# Editing a minibinder against a Corynebacterium CAP domain

The binder covers the edge of a β-strand on its target, a CAP domain-containing protein from Corynebacterium, along with the neighbouring helices and loops. All structures and binding outcomes here are computational estimates, and none has been measured.

Target: MNLPVPSANLPIAPAAAAKPVAPASSRVQNIINYTNDYRKAHGLRPVRANGALNALAQDWANQLVRADKLSHRPQHWNHYPANIPVGGENVLQAWSDYSDALLVKLWYESPGHRKIMLDPRAKTIGVGVAINAEGKLYAVQNYGR

Starting binder: MADDDDFEWFVERFEDGDTVTYRVRLIDANGDRILIEAQYPDEDGDDDDDYFPLEARRRRPRQ

This is the structural model for those sequences.
């Protein structure tokens, strides 16, 4: 079975992990946009959303909600498409009433996370967001180079 | 929550082979915990490390 690659720009086809295919929620798109605002302010080209990376990030965010514990996807680089060099993974556990701007600002103000966000080699990004019933929010960025 | 100068920062950085893991634990002004982590390839041939340690500020965490 191939990766559920979105043909014709519809990231839907993916079957199994497609119980609720979370369409790019407004939060996911906002996080990408705010990330690119920081990159633009530093004279960098924007990163582009990549369907496989979005699916990877959203799948991990969903698993984090179920685990109720923040961690990186184990060996996350092994899950990247073979043609996308790994840029890194940022993950975050916060609260659903934090704005998307604040979520990205928390990564940006952390030097180790900022390093991945502002890497000039980064070309693509995937983002996933999941929230549990208590309002605990998990967000994931997967960068490709 | 209006007062974000009450955030407390705890920072850890780990190298493991050719991978770096960078963890930050924050306490917001309500005492609620925020966790953020990064994991990326270790490309330290130039020792370009932008890590800046932050000291924890005294704040009563919610528990």
């Amino acid at each position: 079975m191939n990766l559920p690659v979105p043909s014709a720009n519809l990231p839907i086809a993916p079957a199994a992990a497609a119980k609720p295919v979370a369409p790019a929620s407004s939060r996911v798109q906002n996080i990408i946009n705010y990330t690119n605002d920081y990159r633009k302010a530093h004279g960098l080209r924007p990163v582009r959303a990549n369907g496989a990376l979005n699916a990877l990030a959203q799948d991990w965010a969903n698993q984090l909600v179920r685990a109720d514990k923040l961690s990186h996807r184990p060996q996350h680089w092994n899950h990247y498409p073979a043609n996308i060099p790994v840029g890194g993974e940022n993950v975050l556990q916060a609260w659903s009433d934090y704005s998307d701007a604040l979520l990205v600002k928390l990564w940006y103000e952390s030097p180790g996370h900022r390093k991945i966000m502002l890497d000039p080699r980064a070309k693509t990004i995937g983002v996933g967001v999941a929230i549990n019933a208590e309002g605990k929010l998990y967000a994931v960025q997967n960068y490709g180079r | 929550m209006a007062d974000d100068d009450d955030f407390e920062w705890f920072v850890e950085r780990f190298e493991d082979g050719d991978t770096v893991t960078y963890r930050v634990r924050l306490i917001d002004a309500n005492g609620d915990r925020i966790l953020i982590e990064a994991q990326y390839p270790d490309e330290d041939g130039d020792d370009d490390d932008d890590y800046f340690p932050l000291e924890a500020r005294r704040r009563r965490p919610r528990q």

The binder's third strand pairs with the target strand running from Glu89 to Gln93. Each round edits the template, meaning the best design so far. Edited residues always belong to the binder, and the partners they touch belong to the target.

## Round 1: Trp9 to Thr

Trp9, on the first strand, rests against the target's Glu109 and Ser110. Assuming the binder acquires Thr here, the complex is predicted to be less stable. No reliable pose emerges, and the edit is dropped. Threonine may be too small to replace the ring, either against the target or within the binder's own fold.

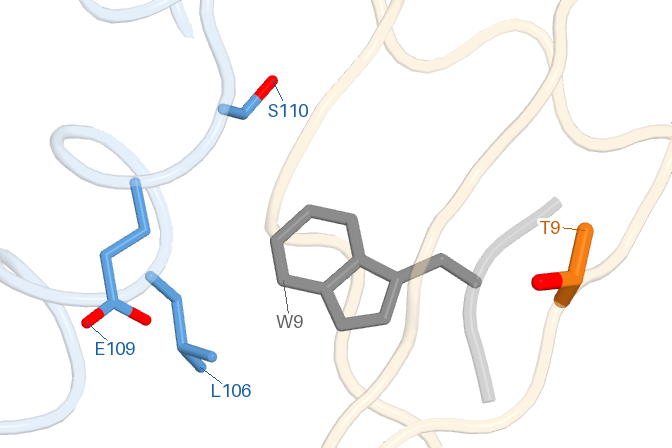
Trp9 to Thr, overlaid on the earlier pose near Leu106, Glu109 and Ser110, with the old side chain gray, the new one orange and target residues blue. Here and below, any dashes link polar atoms that lie close in one sampled model; only those that persist from model to model count as bonds in the text.

## Round 2: Ala38 to Val

Ala38, on the third strand, touches the target's His113 and hydrogen-bonds through its backbone to His72 and His113. In the Val variant, the predicted hold is weaker. Its placement is uncertain, and Ala stays. A branched side chain plausibly crowds a spot where the backbone needs to come close.

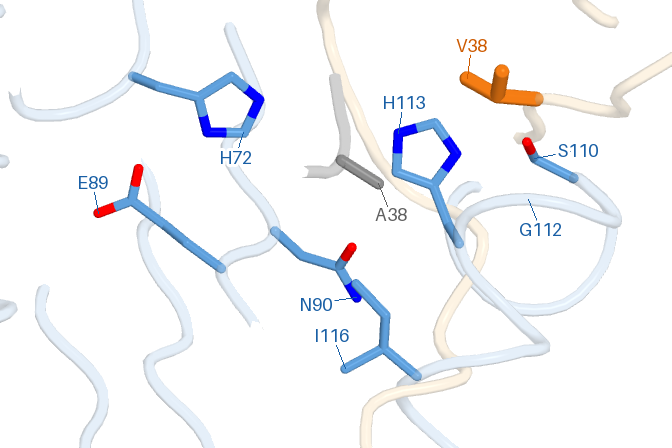
Ala38 to Val, overlaid on the earlier pose near target His72, Gly112 and His113.

## Round 3: Tyr22 to Leu, Asp32 to Glu, Ala38 to Asn, Glu43 to Gln

Tyr22 lies on the target's Gly112 and His113, Asp32 on Trp95, and Ala38 by the histidines. Glu43, in a loop, forms salt bridges with Arg121 and Arg145. With these edits, the binder is expected to bind less readily. It finds no convincing pose, and none is kept. Crowding at 38 or the lost charge at 43 could contribute.

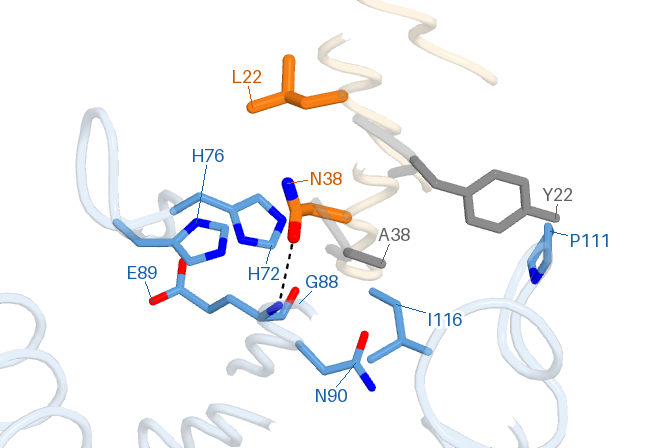
Ala38 to Asn and Tyr22 to Leu, with target His72, Asn90 and Pro111.

## Round 4: Asp32 to Arg, Glu37 to Pro, Glu43 to Phe, Asp48 to Glu

Asp32 meets the target's Trp95, Glu43 pairs with the arginines, and Asp48 grazes Lys115. Glu37 touches Leu70, His72 and Val91, and its backbone bonds to Val91 and His113. The predicted effect is unfavorable. The docking is unresolved, and the template stands. Proline is a suspect because it lacks the amide hydrogen used in strand pairing, but this round cannot separate the edits.

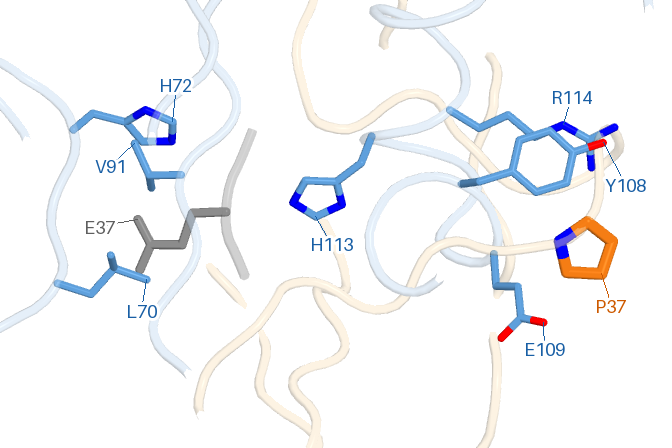
Glu37 to Pro, overlaid on the earlier pose near target His72, Val91 and His113.

## Round 5: Leu26 to Glu

Leu26, on the second strand, only brushes the target's Leu106. If Glu is tested, it should come out behind the template. The model cannot place it reliably, so Leu remains. An acidic group may suit this nonpolar patch poorly.

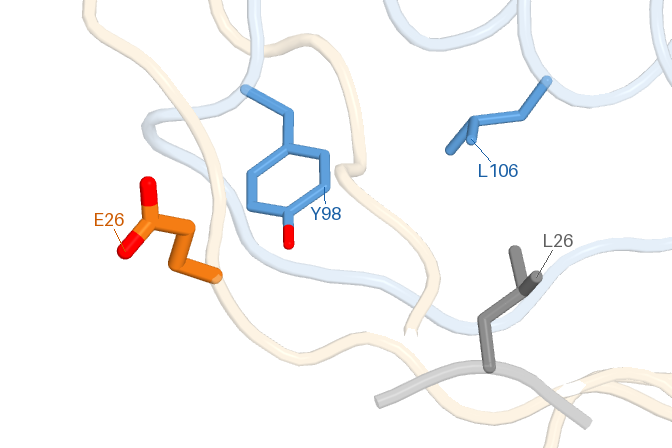
Leu26 to Glu, overlaid on the earlier pose near target Tyr98 and Leu106.

## Round 6: Ile34 to Leu, Ile36 to Thr, Glu37 to Asp, Phe52 to Ala

Ile34 touches the target's Ala94 and Tyr98, and Ile36 nestles against Leu92, Trp107 and His113. Glu37 pairs with Val91, while Phe52 skims Pro111. With these substitutions, the complex is predicted to be less stable. No dependable pose results, and all are discarded. A smaller, polar residue at 36 may underfill a hydrophobic site, though the other edits could matter too.

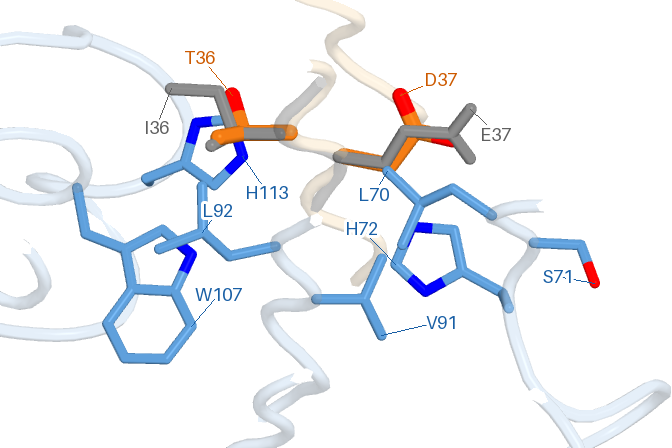
Glu37 to Asp and Ile36 to Thr, with target His72, Val91, Leu92 and Trp107.

## Round 7: Phe52 to Val

Phe52 sits in a loop, in faint contact with the target's Pro111. The Val variant's computed hold is weaker. Its pose is uncertain, and Phe stays. So light a contact does not explain the loss.

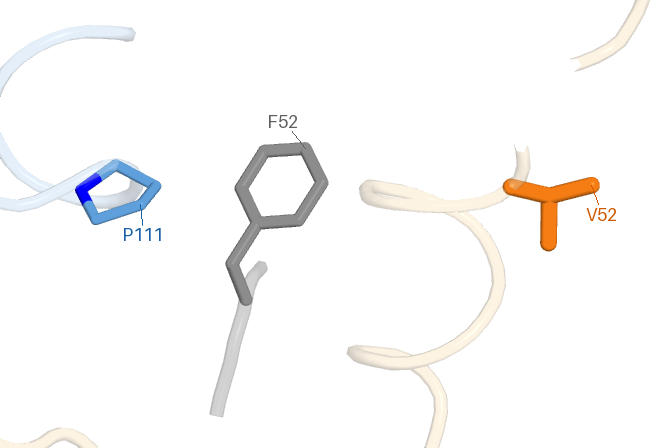
Phe52 to Val, overlaid on the earlier pose beside target Pro111.

## Round 8: Phe7 to Trp, Leu26 to His, Tyr40 to Ile, Glu43 to Met

Phe7 and, more lightly, Leu26 touch the target's Leu106. Tyr40 lies against Lys115 and Ile116, and Glu43 pairs with Arg121 and Arg145. So edited, the binder is predicted to bind less readily. No trustworthy pose appears, and the set is dropped. Methionine cannot form the salt bridges, but its share of the loss is unknown.

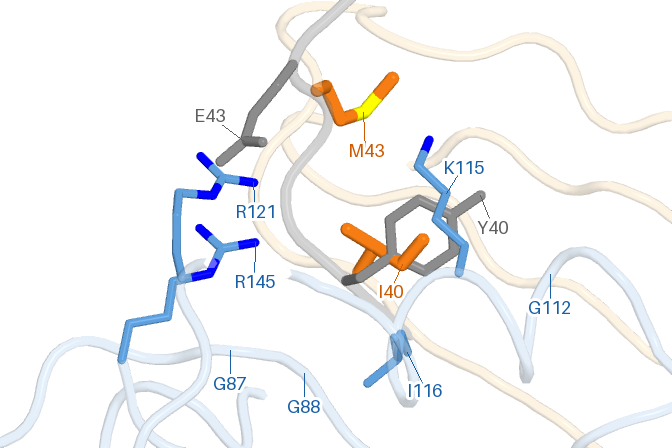
Tyr40 to Ile and Glu43 to Met, with target Lys115, Ile116, Arg121 and Arg145.

## Round 9: Asp32 to Arg

Asp32, early in the third strand, touches the target's Trp95. The predicted effect of Arg alone is strongly favorable, and this variant becomes the template. Arg32 keeps the Trp95 contact and adds a salt bridge to Asp97, while binder Leu35 loses its packing against Gln93. Putting a long, positive side chain in place of an acid near Asp97 probably explains the gain. In round 4, the accompanying edits apparently masked it.

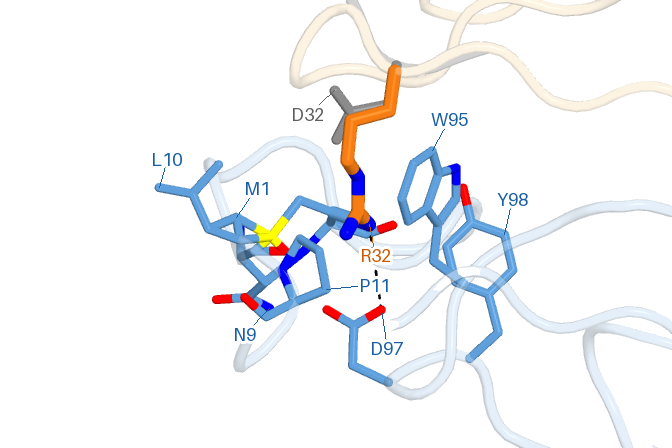
Asp32 to Arg, with target Trp95, Asp97 and Tyr98.

## Round 10: Leu54 to Glu

Leu54, in a loop, leans on the target's Glu109. If Glu is tested, it should come out about level with the template, so Leu stays. Glu54 has no lasting partner, the pose shifts, and binder Phe52 settles onto Pro111. The leucine contact seems dispensable or is compensated for.

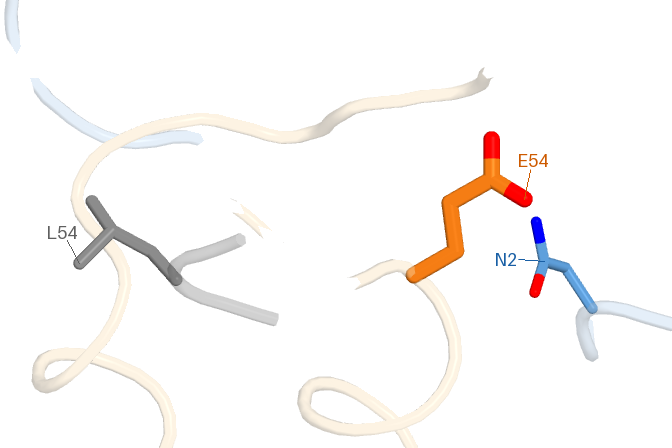
Leu54 to Glu, with the old binder overlaid on the new pose and target Asn2 drawn.

## Round 11: Ile36 to Met

In the current template, Ile36 touches the target's Leu92, Leu106, Trp107 and His113. Assuming the binder acquires Met, the complex is predicted to be more stable, and the edit is carried forward. Met36 keeps the same partners in a shifted pose. Binder Ile34 gains Leu106, and Glu37 loses Leu70. A flexible, unbranched chain may fit this hydrophobic site more comfortably.

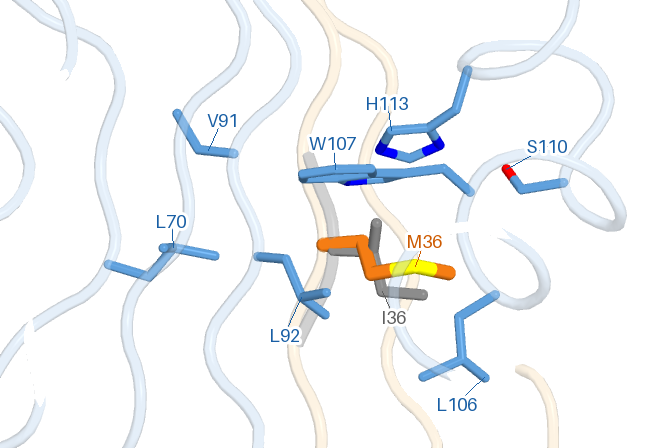
Ile36 to Met, with target Leu92, Leu106, Trp107 and His113.

## Round 12: Arg33 to Glu

Arg33 hydrogen-bonds to the target's Trp95 through its backbone. In the Glu variant, the predicted hold is essentially unchanged, and Arg stays. The bond survives, which probably explains why reversing the charge matters so little. Elsewhere, binder Leu35 regains Gln93 and Trp9 loses Ser110.

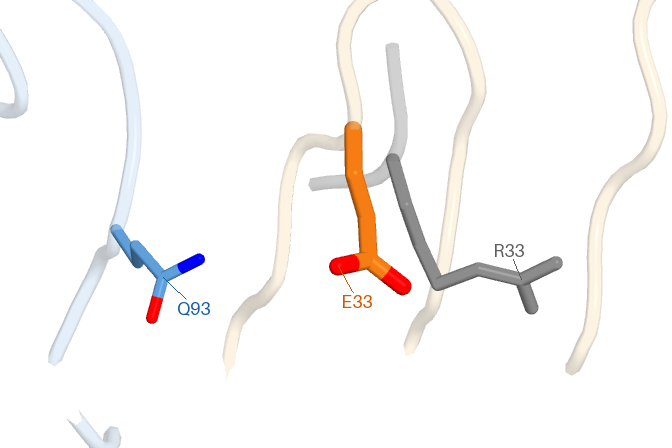
Arg33 to Glu near target Gln93, with the old binder overlaid on the new pose.

## Round 13: Arg60 to Leu

Arg60, near the binder's C-terminus, has no steady partner on the target. With Leu there, the binder is expected to bind much as before, and the template stands. The pose shifts, but Leu60 finds no partner either, suggesting that this position lies outside the interface.

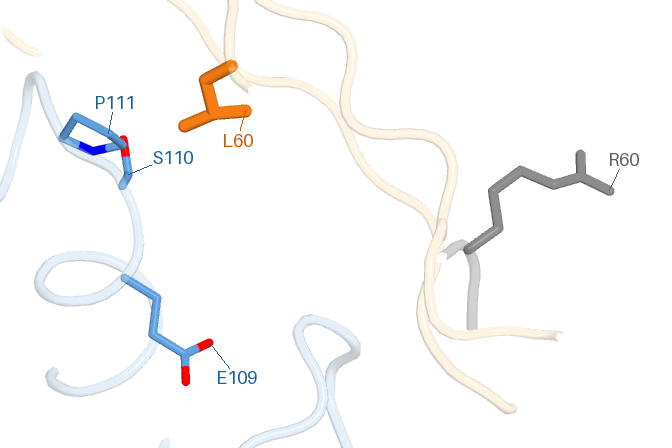
Arg60 to Leu, with the old binder overlaid on the new pose and target Glu109, Ser110 and Pro111 drawn.

## Round 14: Thr19 to Ser, Leu26 to Phe, Asp28 to Glu, Ala38 to Arg

Thr19 touches the target's Trp77, Leu26 brushes Leu106, and Asp28 contacts and hydrogen-bonds to Tyr98. Ala38 bonds to His72 and His113. The predicted effect is strongly unfavorable, and nothing is kept.

Ser19 loses Trp77, Phe26 presses on Leu106, and Glu28 retains Tyr98. Arg38 reaches Gly112 and Ile116 but gives up the backbone bond to His113. The pose shifts, pulling binder Tyr22 off Gly112 and His113 and Ile34 off Leu106, and new contacts with Leu70 and Gln93 appear not to compensate. Bulk at 38 is a plausible cause, consistent with rounds 2 and 3.

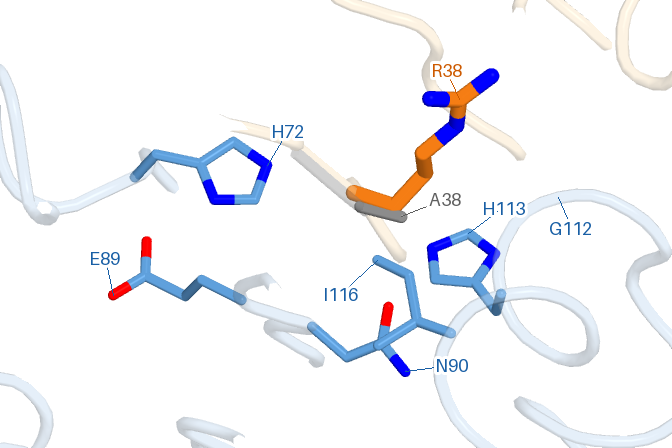
Ala38 to Arg, with target His72, Gly112, His113 and Ile116.

## Round 15: Tyr22 to Phe, Leu26 to Lys, Arg33 to Glu, Gln39 to Glu

Tyr22 covers the target's Gly112 and His113, Leu26 grazes Leu106, and Arg33 bonds to Trp95. Gln39 touches and bonds to His72 and His76, and pairs with the Glu89 backbone. If this set is tested, it should finish roughly level with the template, which stays.

Phe22 keeps only Gly112, Lys26 lies against Leu106, and Glu33 retains its bond. Glu39 keeps its bonds and adds Trp77, but brings a like charge near Glu89. In the shifted pose, binder Phe14 and Asp16 also reach Trp77, while Trp9 leaves Glu109 and Ser110. Gains and losses may cancel.

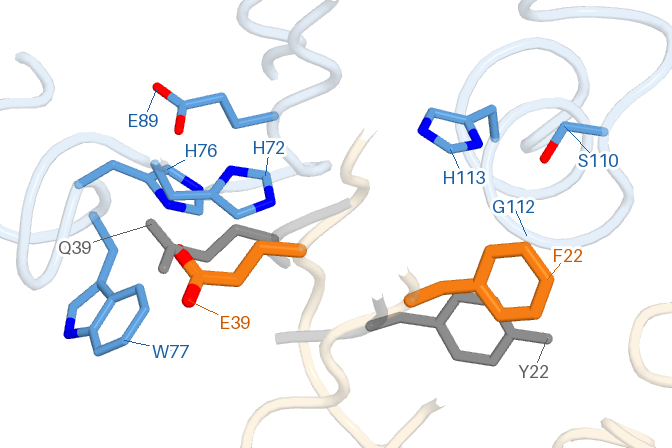
Gln39 to Glu and Tyr22 to Phe, with target His76, Trp77, Glu89 and Gly112.

## Round 16: Thr21 to Tyr, Arg32 to Phe, Met36 to Trp, Pro41 to Phe

Thr21 lightly touches the target's His72, and Pro41 skims Val86, Gly87 and Arg145. Arg32 engages Trp95 and Asp97, and Met36 fills the site by Trp107. With these aromatic replacements, the complex is predicted to be far less stable. No credible pose remains, and the set is rejected. Phe32 cannot form the salt bridge and Trp36 may overfill its site, though neither is tested alone.

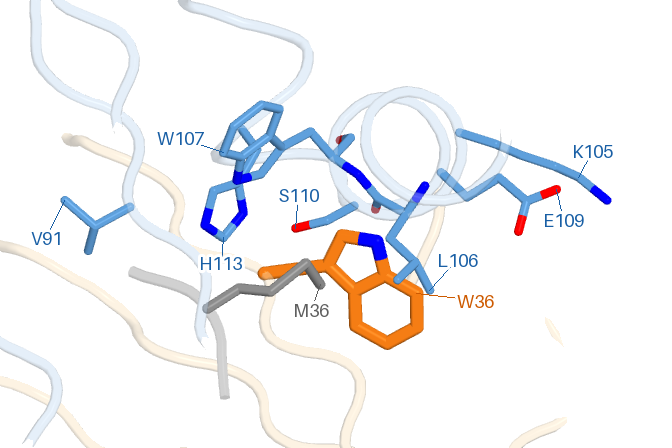
Met36 to Trp, overlaid on the earlier pose near target Leu106, Trp107 and His113.

## Round 17: Leu35 to Ser

Leu35 touches the target's Leu70 and pairs backbone to backbone with Gln93. The Ser variant's modelled hold is about the same, and Leu stays. Ser35 loses Leu70 but preserves the pairing, so the backbone seems to do the work here. Binder Trp9 again leaves Glu109 and Ser110 without evident cost, so those contacts alone may not explain round 1.

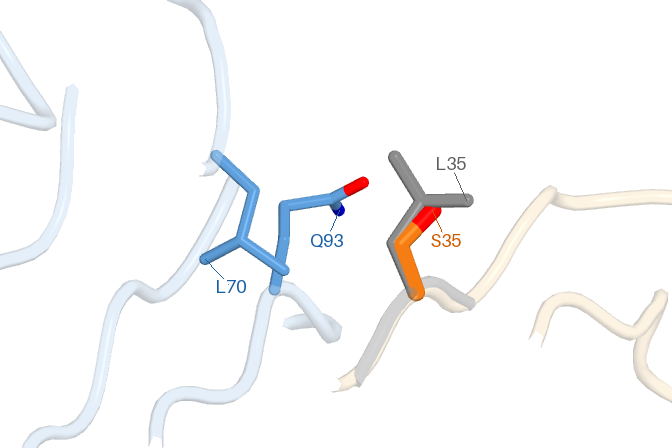
Leu35 to Ser, with target Leu70 and Gln93.

## Round 18: Tyr22 to Phe, Ile34 to Gly, Glu37 to Tyr, Gln39 to Leu

Tyr22 rests on the target's Gly112 and His113, and Ile34 on Tyr98 and Leu106. Glu37 pairs with Val91 beside His72, and Gln39 hydrogen-bonds to His76. With these edits, the binder is predicted to bind less readily, and the template stands.

The pose shifts, with Phe22 on Pro111 and Gly112. Tyr37 adds Leu70 and Ser71, and binder Ala2, Phe7 and Trp9 gain contacts around Tyr98 and Leu106. However, Gly34 gives up its hydrophobic packing and Leu39 loses the His76 bond. Those losses, or glycine's loosening of the strand, may outweigh the additions.

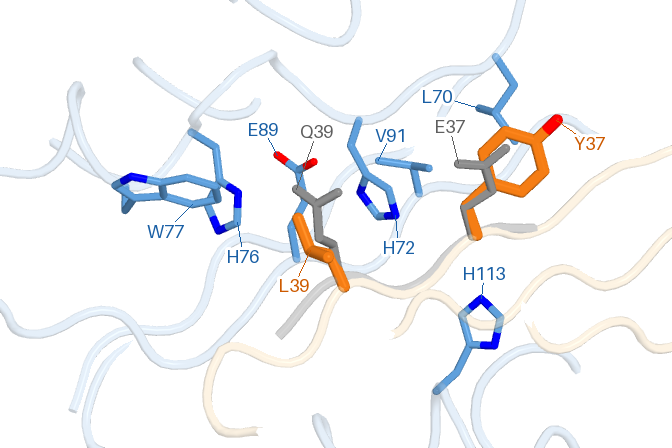
Glu37 to Tyr and Gln39 to Leu, with target Leu70, His72, His76 and Val91.

## Round 19: Tyr22 to Trp, Asp28 to Glu, Ile34 to Val, Glu55 to Thr

Tyr22 touches the target's Gly112 and His113, Asp28 bonds to Tyr98, and Ile34 meets Tyr98 and Leu106. Glu55 has no regular partner. The predicted effect is favorable, and the whole set is carried forward.

Trp22 covers Pro111 and Gly112, Glu28 keeps Tyr98, Val34 touches Ala94 and Tyr98, and Thr55 stays free. As the pose shifts, binder Phe7 gains Tyr98, Leu26 closes on Leu106, and Asp46 reaches Lys115. Better packing across the sheet may explain the gain, but no single edit can be credited.

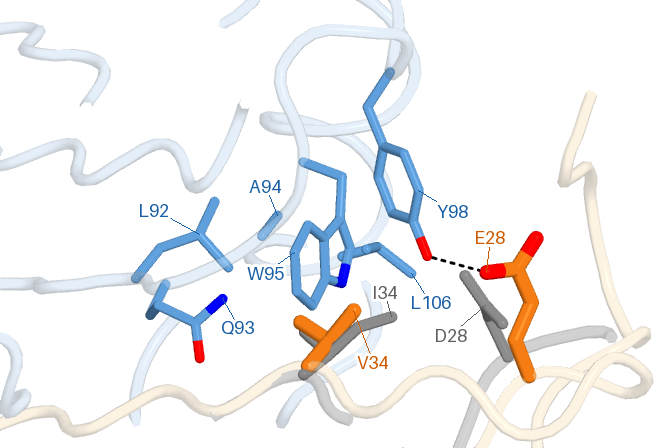
Ile34 to Val and Asp28 to Glu, with target Ala94, Tyr98 and Leu106.

## The resulting design

The round 19 design is the best overall, with a confidently modelled interface and predicted binding far better than the start. It carries Trp22, Glu28, Arg32, Val34, Met36 and Thr55.

Final binder: MADDDDFEWFVERFEDGDTVTWRVRLIEANGRRVLMEAQYPDEDGDDDDDYFPLTARRRRPRQ

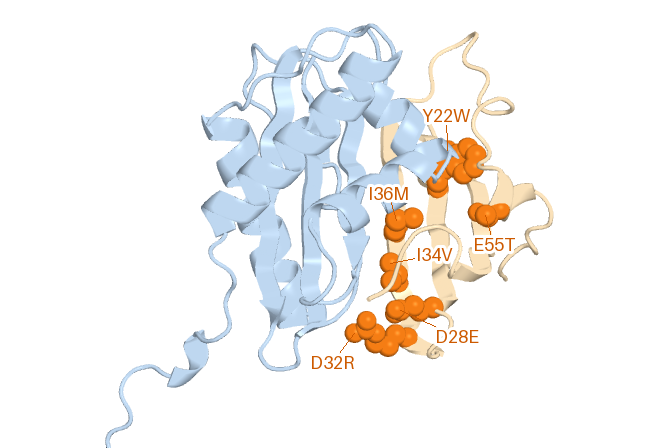
The final complex, with the target pale blue, the binder pale orange and side chains that differ from the start as orange spheres.

## What this target wants

The predictions favor a binder strand whose backbone at 35, 37 and 39 pairs with the target's Gln93, Val91 and Glu89. Along that strand, the clearest preferences are Arg at 32, facing the target's Trp95 and Asp97, flexible hydrophobic Met at 36, against Leu92, Leu106, Trp107 and His113, and small Ala at 38, beside His72 and His113.

Single edits also support keeping the binder's Trp9, Leu26 and Phe52. With less direct evidence, the models favor an aromatic ring at 22 over the target's Pro111 and Gly112, a nonpolar residue at 34 by Tyr98, and a hydrogen-bonding side chain at 39 for His76. In the final model, binder acids at 4, 43, 46 and 48 complement the target's Lys105, Arg121, Arg145 and Lys115. Binder positions 33, 35, 54 and 60 tolerate the substitutions tried.

The predictions argue against enlarging 38, an acid at 26 or 32, and shrinking the rings at 9 and 52. Proline or glycine in the pairing strand, Thr or Trp at 36, and removal of the charge at 43 also look risky, although they appear only in combination with other edits.